User: The target is the bacterial large ribosomal subunit protein bL21.

Target sequence: MFAIIRTGGKQYRVAQNDTLLVEKLDAKEGDTVKFDDVLFAEGGKKASVIGKVVSQLRADKILIMKKKRRKHYKRTIGHRQHLTKVEITEVKSA

Starting nanobody, numbered sequentially along the chain: QVQLVESGGGLVQVGGSLRLSCVVSGSIGHILMMGWYRQAPGKRREMVADIDDNDITFYAGSVKGRFTISRDNAKKTSYLQMNNVKPEDTGVYYCRLISERYYWGQGTQVTVSS

The predicted pose of the binder on its target:
Amino acid sequence: MFAIIRTGGKQYRVAQNDTLLVEKLDAKEGDTVKFDDVLFAEGGKKASVIGKVVSQLRADKILIMKKKRRKHYKRTIGHRQHLTKVEITEVKSA
Amino acid sequence: QVQLVESGGGLVQVGGSLRLSCVVSGSIGHILMMGWYRQAPGKRREMVADIDDNDITFYAGSVKGRFTISRDNAKKTSYLQMNNVKPEDTGVYYCRLISERYYWGQGTQVTVSS
Repeated sequence: MFAIIRTGGKQYRVAQNDTLLVEKLDAKEGDTVKFDDVLFAEGGKKASVIGKVVSQLRADKILIMKKKRRKHYKRTIGHRQHLTKVEITEVKSA
Repeated sequence: QVQLVESGGGLVQVGGSLRLSCVVSGSIGHILMMGWYRQAPGKRREMVADIDDNDITFYAGSVKGRFTISRDNAKKTSYLQMNNVKPEDTGVYYCRLISERYYWGQGTQVTVSS
């Protein structure tokens, strides 16, 4: 059974045992989390999507230096993104 | 201020039954999930059972078929019915609630004796 959830402004197609990287959740490693915003569930009934926090991560973007020549023309300022790694433990319908 | 108060812990013989209760006091937002976790000596705390706001239930494999979680939304209470208990069920049982935050009770001891 799969569902589509929305968290952190992004959508994810999820099934049991999937691993996701989502926007930071206010939970610790080992905690069970529930995804409140379930957009679709196979079978079209109420569904609950439950995960376990695997880790709290910080993803750094590689800085692309902006230069005055062609190969250095574009520059992207790095942004640190805080992510939560979650294993989907249950996708269950009523 | 929100408090979770567990009750019903104690000594129970192997194969026996015990019922745990968790009462939520104070002003709380919408309850997304209530559940029970346990921690045995020398082990990590593990999920035992959860029930969400759609009354969908979740169980650890080790307790499935033996334990039943339920809730009374009007009383802001969750229950864990523990049947056919085994020595490995011994530990401190914590009530956990998900609302605007995660809330944890202080725990109640369950000891399964032979």

Reply: All structures here are computed, so every effect on binding is a prediction rather than a measurement.

User: What happens when the nanobody takes D53Y, R96T and Y102L together?

Reply: D53 in CDR2 forms a salt bridge with target K34, close to the like-charged D36. In CDR3, R96 and Y102 both hydrogen-bond to the backbone of target T32, and Y102 also rests against A27 and V33. The trio is predicted to diminish binding sharply, and no reliable pose emerges. Losing several polar anchors at once is a plausible cause, though no single mutation can be blamed.

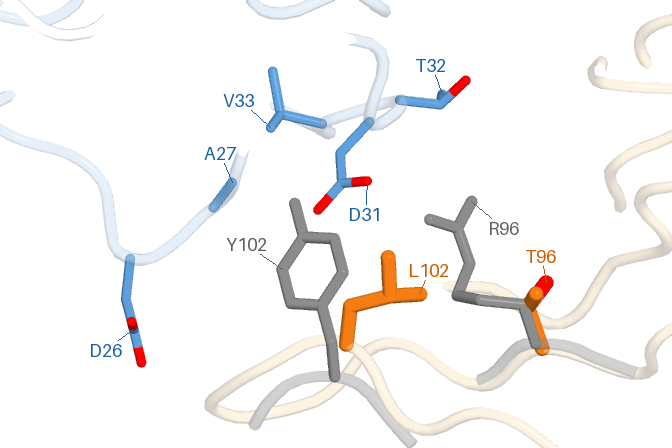
Y102L and R96T are overlaid on the earlier pose near target D26, A27, D31, T32 and V33, with old side chains gray, new ones orange and target residues blue. The close-ups each come from a single predicted structure, whose polar contacts are dashed; the discussion ignores those that don't recur across predictions.

User: What about M33E?

Reply: M33 in CDR1 lies against target K34 and I50. This design is a far poorer predicted binder, with no dependable pose. Glutamate might seem a partner for the lysine, but the site probably needs a nonpolar side chain to cover I50 and the hydrocarbon stem of K34.

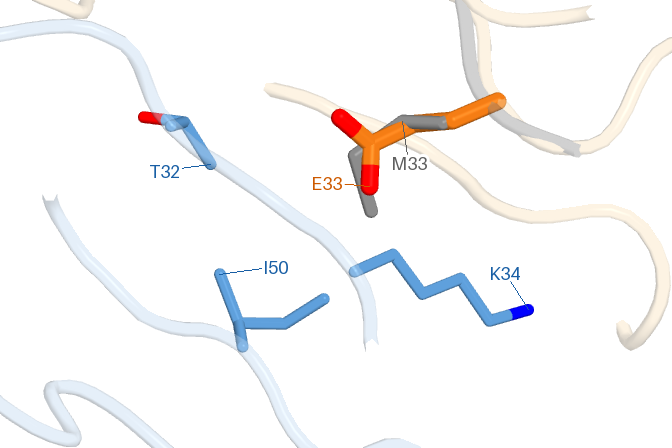
M33E is overlaid on the earlier pose near target T32, K34 and I50.

User: And L32H, next door?

Reply: Nanobody L32 only grazes target K34 and D36. Histidine is predicted to diminish binding, and the model cannot place the complex with confidence. A rigid, polar ring may fit this edge less well than an aliphatic side chain.

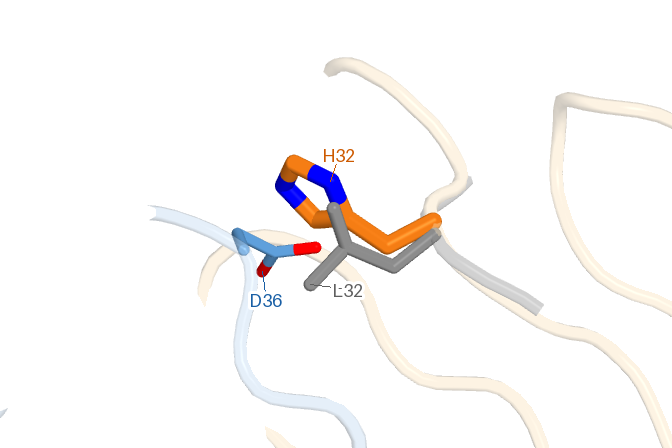
L32H is shown beside target D36.

User: How does the combination of L32I, N54L and E100K fare?

Reply: L32 makes those same light contacts, N54 in CDR2 brushes target K34, K46, A47 and S48, and E100 in CDR3 has no lasting contact. Together the mutations are predicted to boost binding, so all three enter the baseline. I32 now sits against target K34 and L54 against K46, while K100 stays uninvolved and nanobody M33 loses target I50. Firmer nonpolar contact with the lysine stems may explain the gain, but the credit cannot be divided.

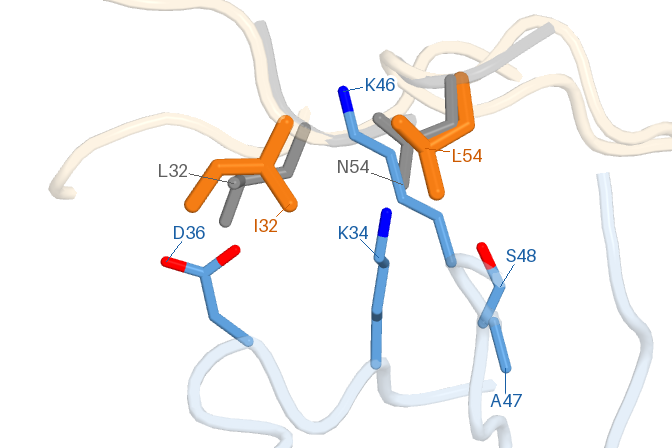
N54L and L32I are shown with target K34, D36, K46, A47 and S48.

User: What does F58M do?

Reply: The F58 ring in CDR2 covers target I50, E90 and K92. Methionine makes a better predicted binder and joins the baseline. It keeps only I50, but its neighbors shift: nanobody M33 gains target T32 and I50, and nanobody D50 hydrogen-bonds to T32. Meanwhile, nanobody I56 loses target A94, and T57 loses its backbone hydrogen bond to K92. The slimmer, flexible side chain may let the nanobody settle closer to T32.

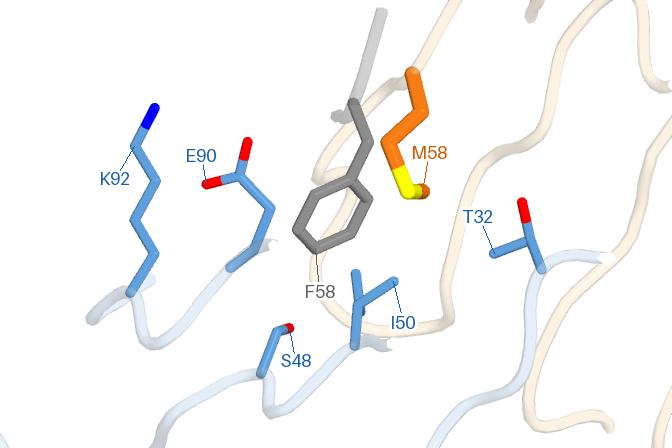
F58M is shown with target T32, S48, I50, E90 and K92.

User: How about D53T?

Reply: D53 pairs with target K34 while sitting near the negative D36. Predicted binding is greatly diminished, and no trustworthy pose remains. Threonine removes any repulsion from D36, but the salt bridge it gives up is probably worth much more.

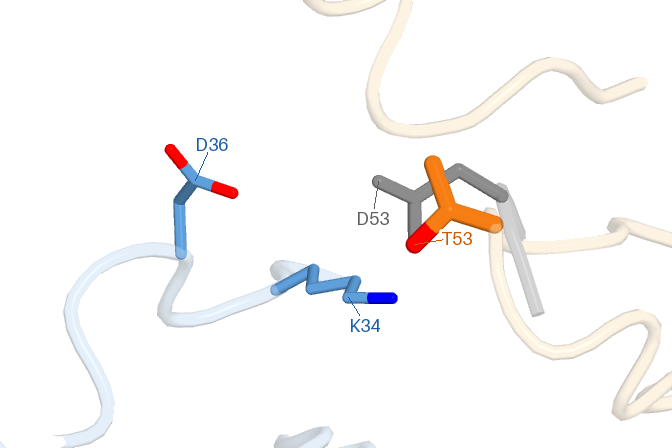
D53T is overlaid on the earlier pose near target K34 and D36.

User: What comes of I32R?

Reply: Nanobody I32 now leans on target K34 and D36. With arginine, the design is a poorer predicted binder. R32 does contact D36, forms a salt bridge with it and hydrogen-bonds to the K34 backbone, while nanobody I56 loses target I50. The new polar bonds may not repay the cost of ordering a long side chain and stripping away its water.

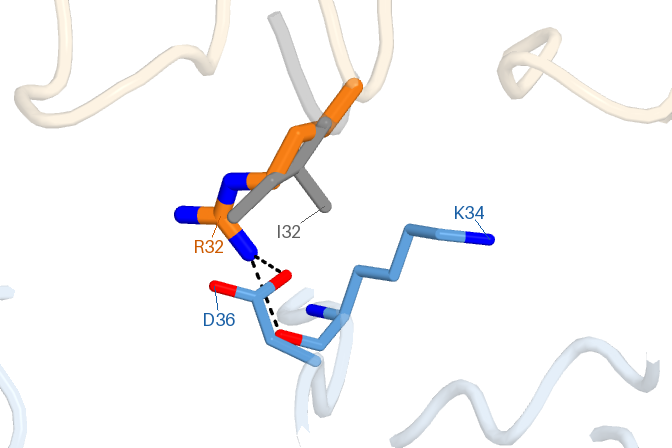
I32R is shown with target K34 and D36.

User: And D50H?

Reply: Nanobody D50, in CDR2, touches and hydrogen-bonds to target T32. Histidine is predicted to diminish binding severely, leaving the pose uncertain. The larger ring probably crowds this spot, and it also lacks aspartate's negative charge.

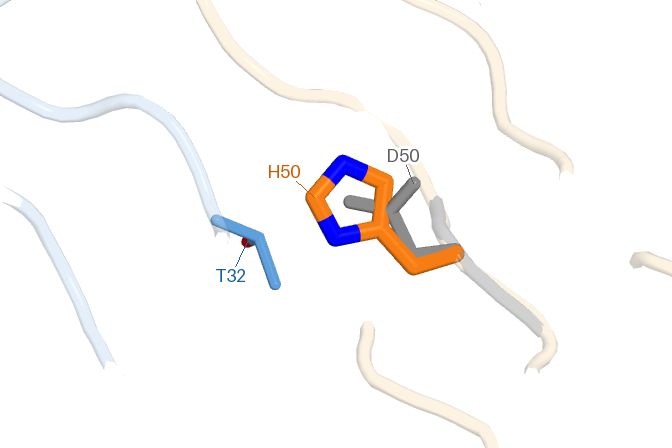
D50H is overlaid on the earlier pose near target T32.

User: What is the effect of Y102W?

Reply: In the baseline, Y102 lies against target D26 and V33. Tryptophan gives a much poorer predicted binder. It hydrogen-bonds to target T32 and touches E90, in place of tyrosine's partners. That switch suggests the larger ring does not fit the original site and the nanobody docks differently.

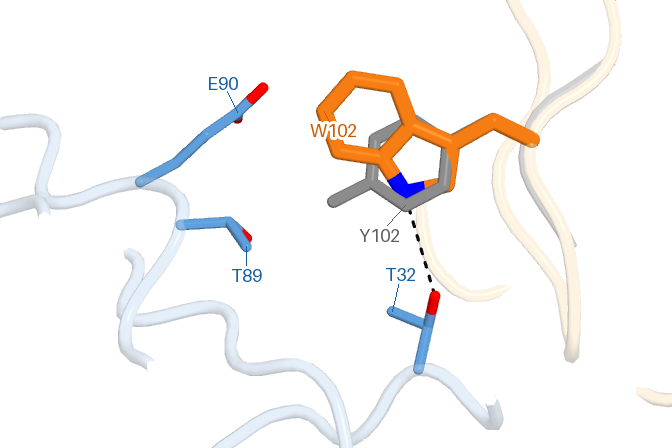
Y102W is shown near target T32, T89 and E90, with the old binder overlaid on the new pose.

User: How does D50N compare with the baseline?

Reply: Nanobody D50 again starts with its contact and hydrogen bond to target T32. The mutation is predicted to diminish binding, although N50 keeps both. Elsewhere, nanobody Y102 gains target A27 and I56 loses target I50. These contacts do not clearly explain the drop. Since asparagine and histidine both fall short, the negative charge may matter, with histidine's bulk an added burden.

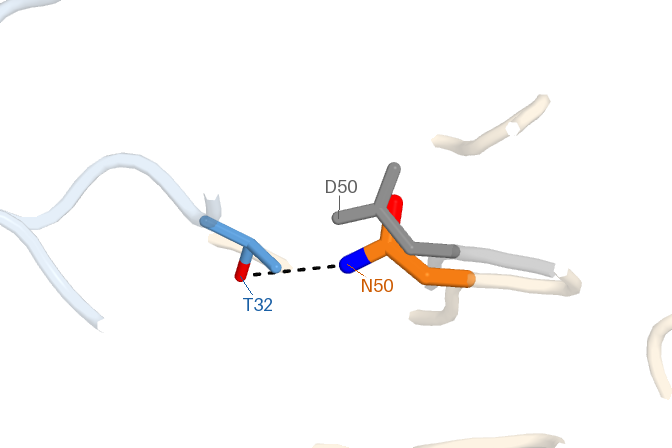
D50N is shown beside target T32.

User: What about D52E, L54F and Y102A together?

Reply: D52 in CDR2 lies against target K34, forms a salt bridge with it and hydrogen-bonds to S48. L54 touches target A47 and A94, and Y102 touches D26 and V33. The result is a far poorer predicted binder without a settled pose. Glutamate's extra length could misplace the charge, and alanine removes a whole ring, but this design cannot separate the causes.

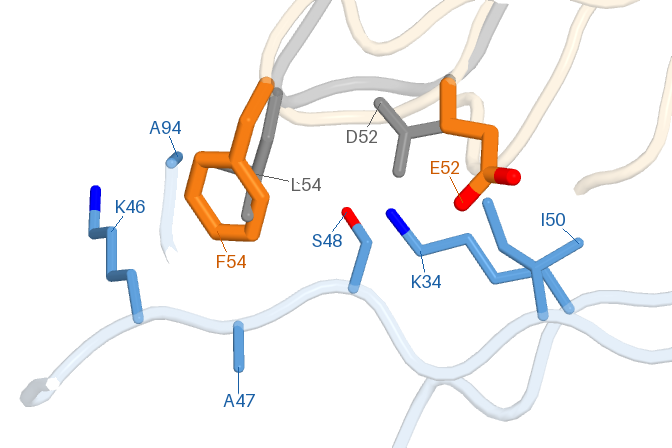
D52E and L54F are overlaid on the earlier pose near target K34, K46, A47, S48, I50 and A94.

User: And L54F alone?

Reply: L54 rests on target A47 and A94. Predicted binding is essentially unchanged, so the baseline keeps leucine. F54 holds both contacts and adds K46 and S48, while nanobody I56 loses target I50. The site seems to accept either hydrophobic side chain, which points to D52E, Y102A or both as the likely trouble in the previous design.

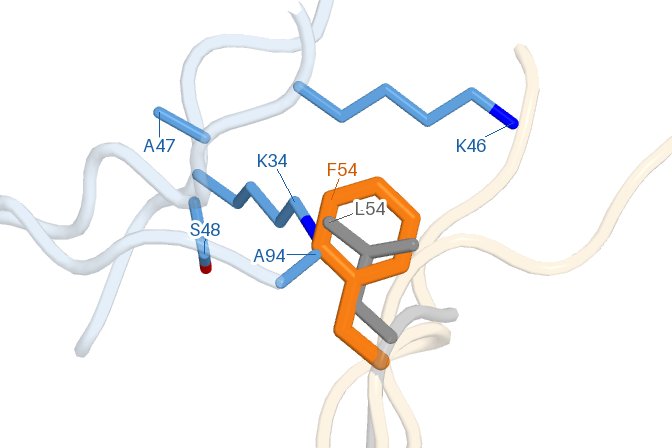
L54F is shown with target K34, K46, A47, S48 and A94.

User: What happens with D52G?

Reply: D52 links target K34 and S48 through its salt bridge and hydrogen bond. Glycine is predicted to diminish binding drastically, and the model finds no convincing pose. With no side chain it can make neither bond, and it may also loosen CDR2.

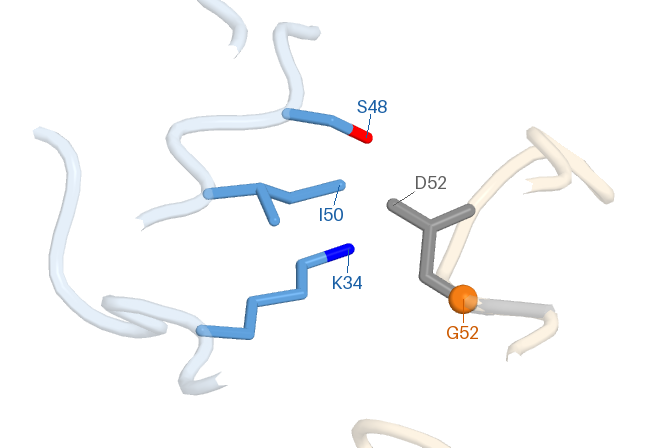
D52G is overlaid on the earlier pose near target K34, S48 and I50.

User: How does T57I do?

Reply: T57 in CDR2 has no persistent contact with the target in this baseline. Isoleucine is predicted to boost binding and is carried forward. It makes no persistent contact either, although neighboring M58 gains target T32. Direct contacts do not explain the improvement, which may come from a subtle change in how CDR2 is held.

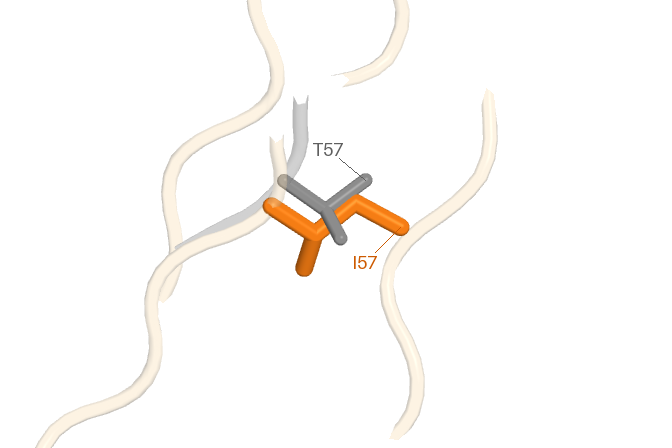
T57I is shown, with no target residue close enough to draw.

User: And I56L beside it?

Reply: Nanobody I56 sits against target I50 and K92. The leucine design is a better predicted binder and becomes the baseline. L56 keeps I50 and trades K92 for S48 and E90, while nanobody M58 loses target T32. Leucine is the same size but branches farther from the backbone, which probably suits the surface of these target strands.

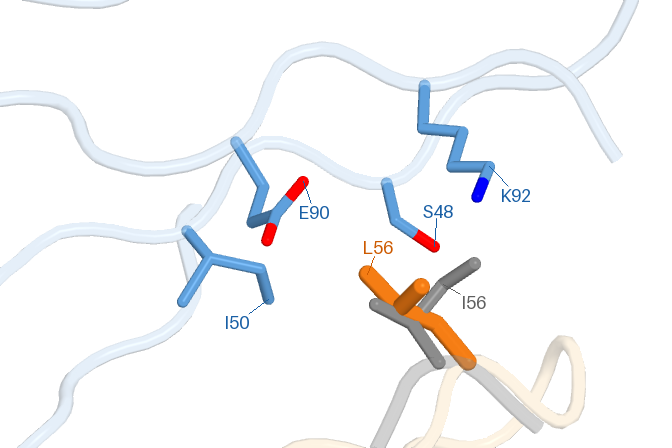
I56L is shown with target S48, I50, E90 and K92.

User: What does I32L do?

Reply: Nanobody I32 contacts target K34 and D36. Restoring the original leucine leaves predicted binding about level, and isoleucine stays in the baseline. L32 touches only D36. Either aliphatic side chain seems adequate, which hints that the earlier three-mutation gain owes more to N54L or E100K, though the surrounding sequence now differs.

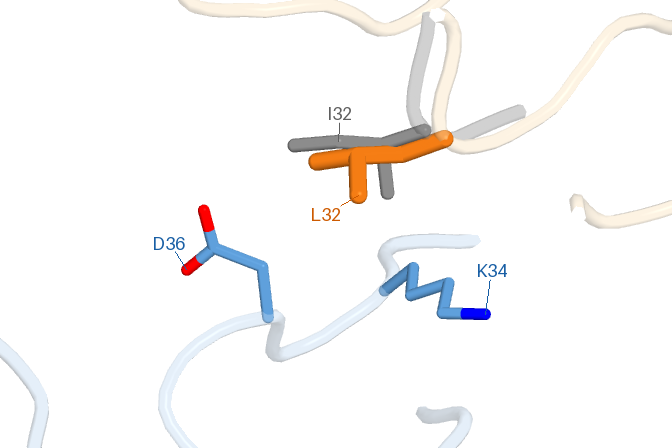
I32L is shown with target K34 and D36.

User: What about Y102N?

Reply: Y102 still covers target D26 and V33. Asparagine is predicted to diminish binding substantially. It merely skims target T32 and E90, while nanobody D52 loses its hydrogen bond to S48 and M58 gains S48 and A94. A small polar side chain probably cannot replace the ring, so the whole pose shifts. Alongside the tryptophan result, this suggests a close fit for tyrosine.

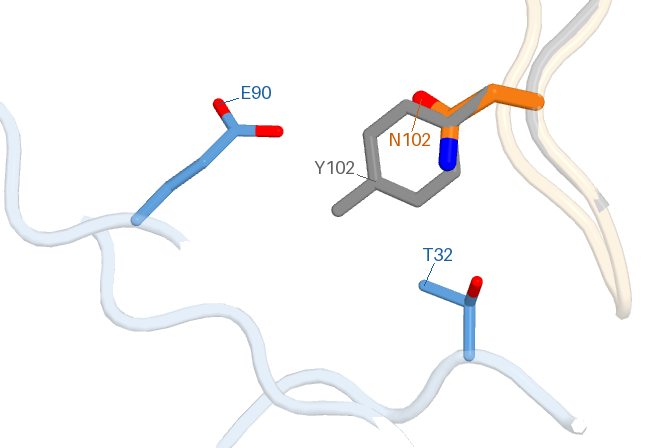
Y102N is shown near target T32 and E90, with the old binder overlaid on the new pose.

User: Which design is best overall, and what does this target want from a binder?

Reply: The best carries L32I, N54L, I56L, T57I, F58M and E100K. It is a far better predicted binder than the start, with a confidently modeled interface.

Its sequence: QVQLVESGGGLVQVGGSLRLSCVVSGSIGHIIMMGWYRQAPGKRREMVADIDDLDLIMYAGSVKGRFTISRDNAKKTSYLQMNNVKPEDTGVYYCRLISKRYYWGQGTQVTVSS

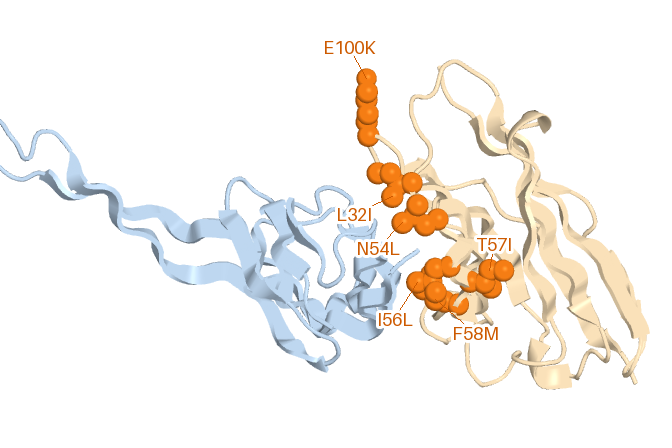
The whole final complex is shown with the target pale blue, the binder pale orange and side chains that differ from the start as orange spheres.

The predictions favor surrounding target K34 with two aspartates, nanobody D52 and D53, plus nonpolar side chains at 32 and 33. D52 also bonds to target S48. Nearby, they favor hydrophobic CDR2 residues: leucine or phenylalanine at 54 against target K46, A47 and A94, and leucine at 56 and methionine at 58 over target I50. Isoleucine at 57 and aspartate at 50 are preferred too, for reasons the contacts leave unclear.

Nanobody 102 does best as tyrosine, against target D26 and V33. Nanobody Y37 and R96 hydrogen-bond to the target T32 backbone, and framework R45 pairs with target D31, though none of these three is tested alone.

The predictions argue against removing the charge at nanobody 50, 52 or 53, putting glutamate at 33, placing histidine or arginine at 32, or swapping Y102 for a bulkier or a small polar residue. They reward a good fit of shape and charge more than simply adding contacts.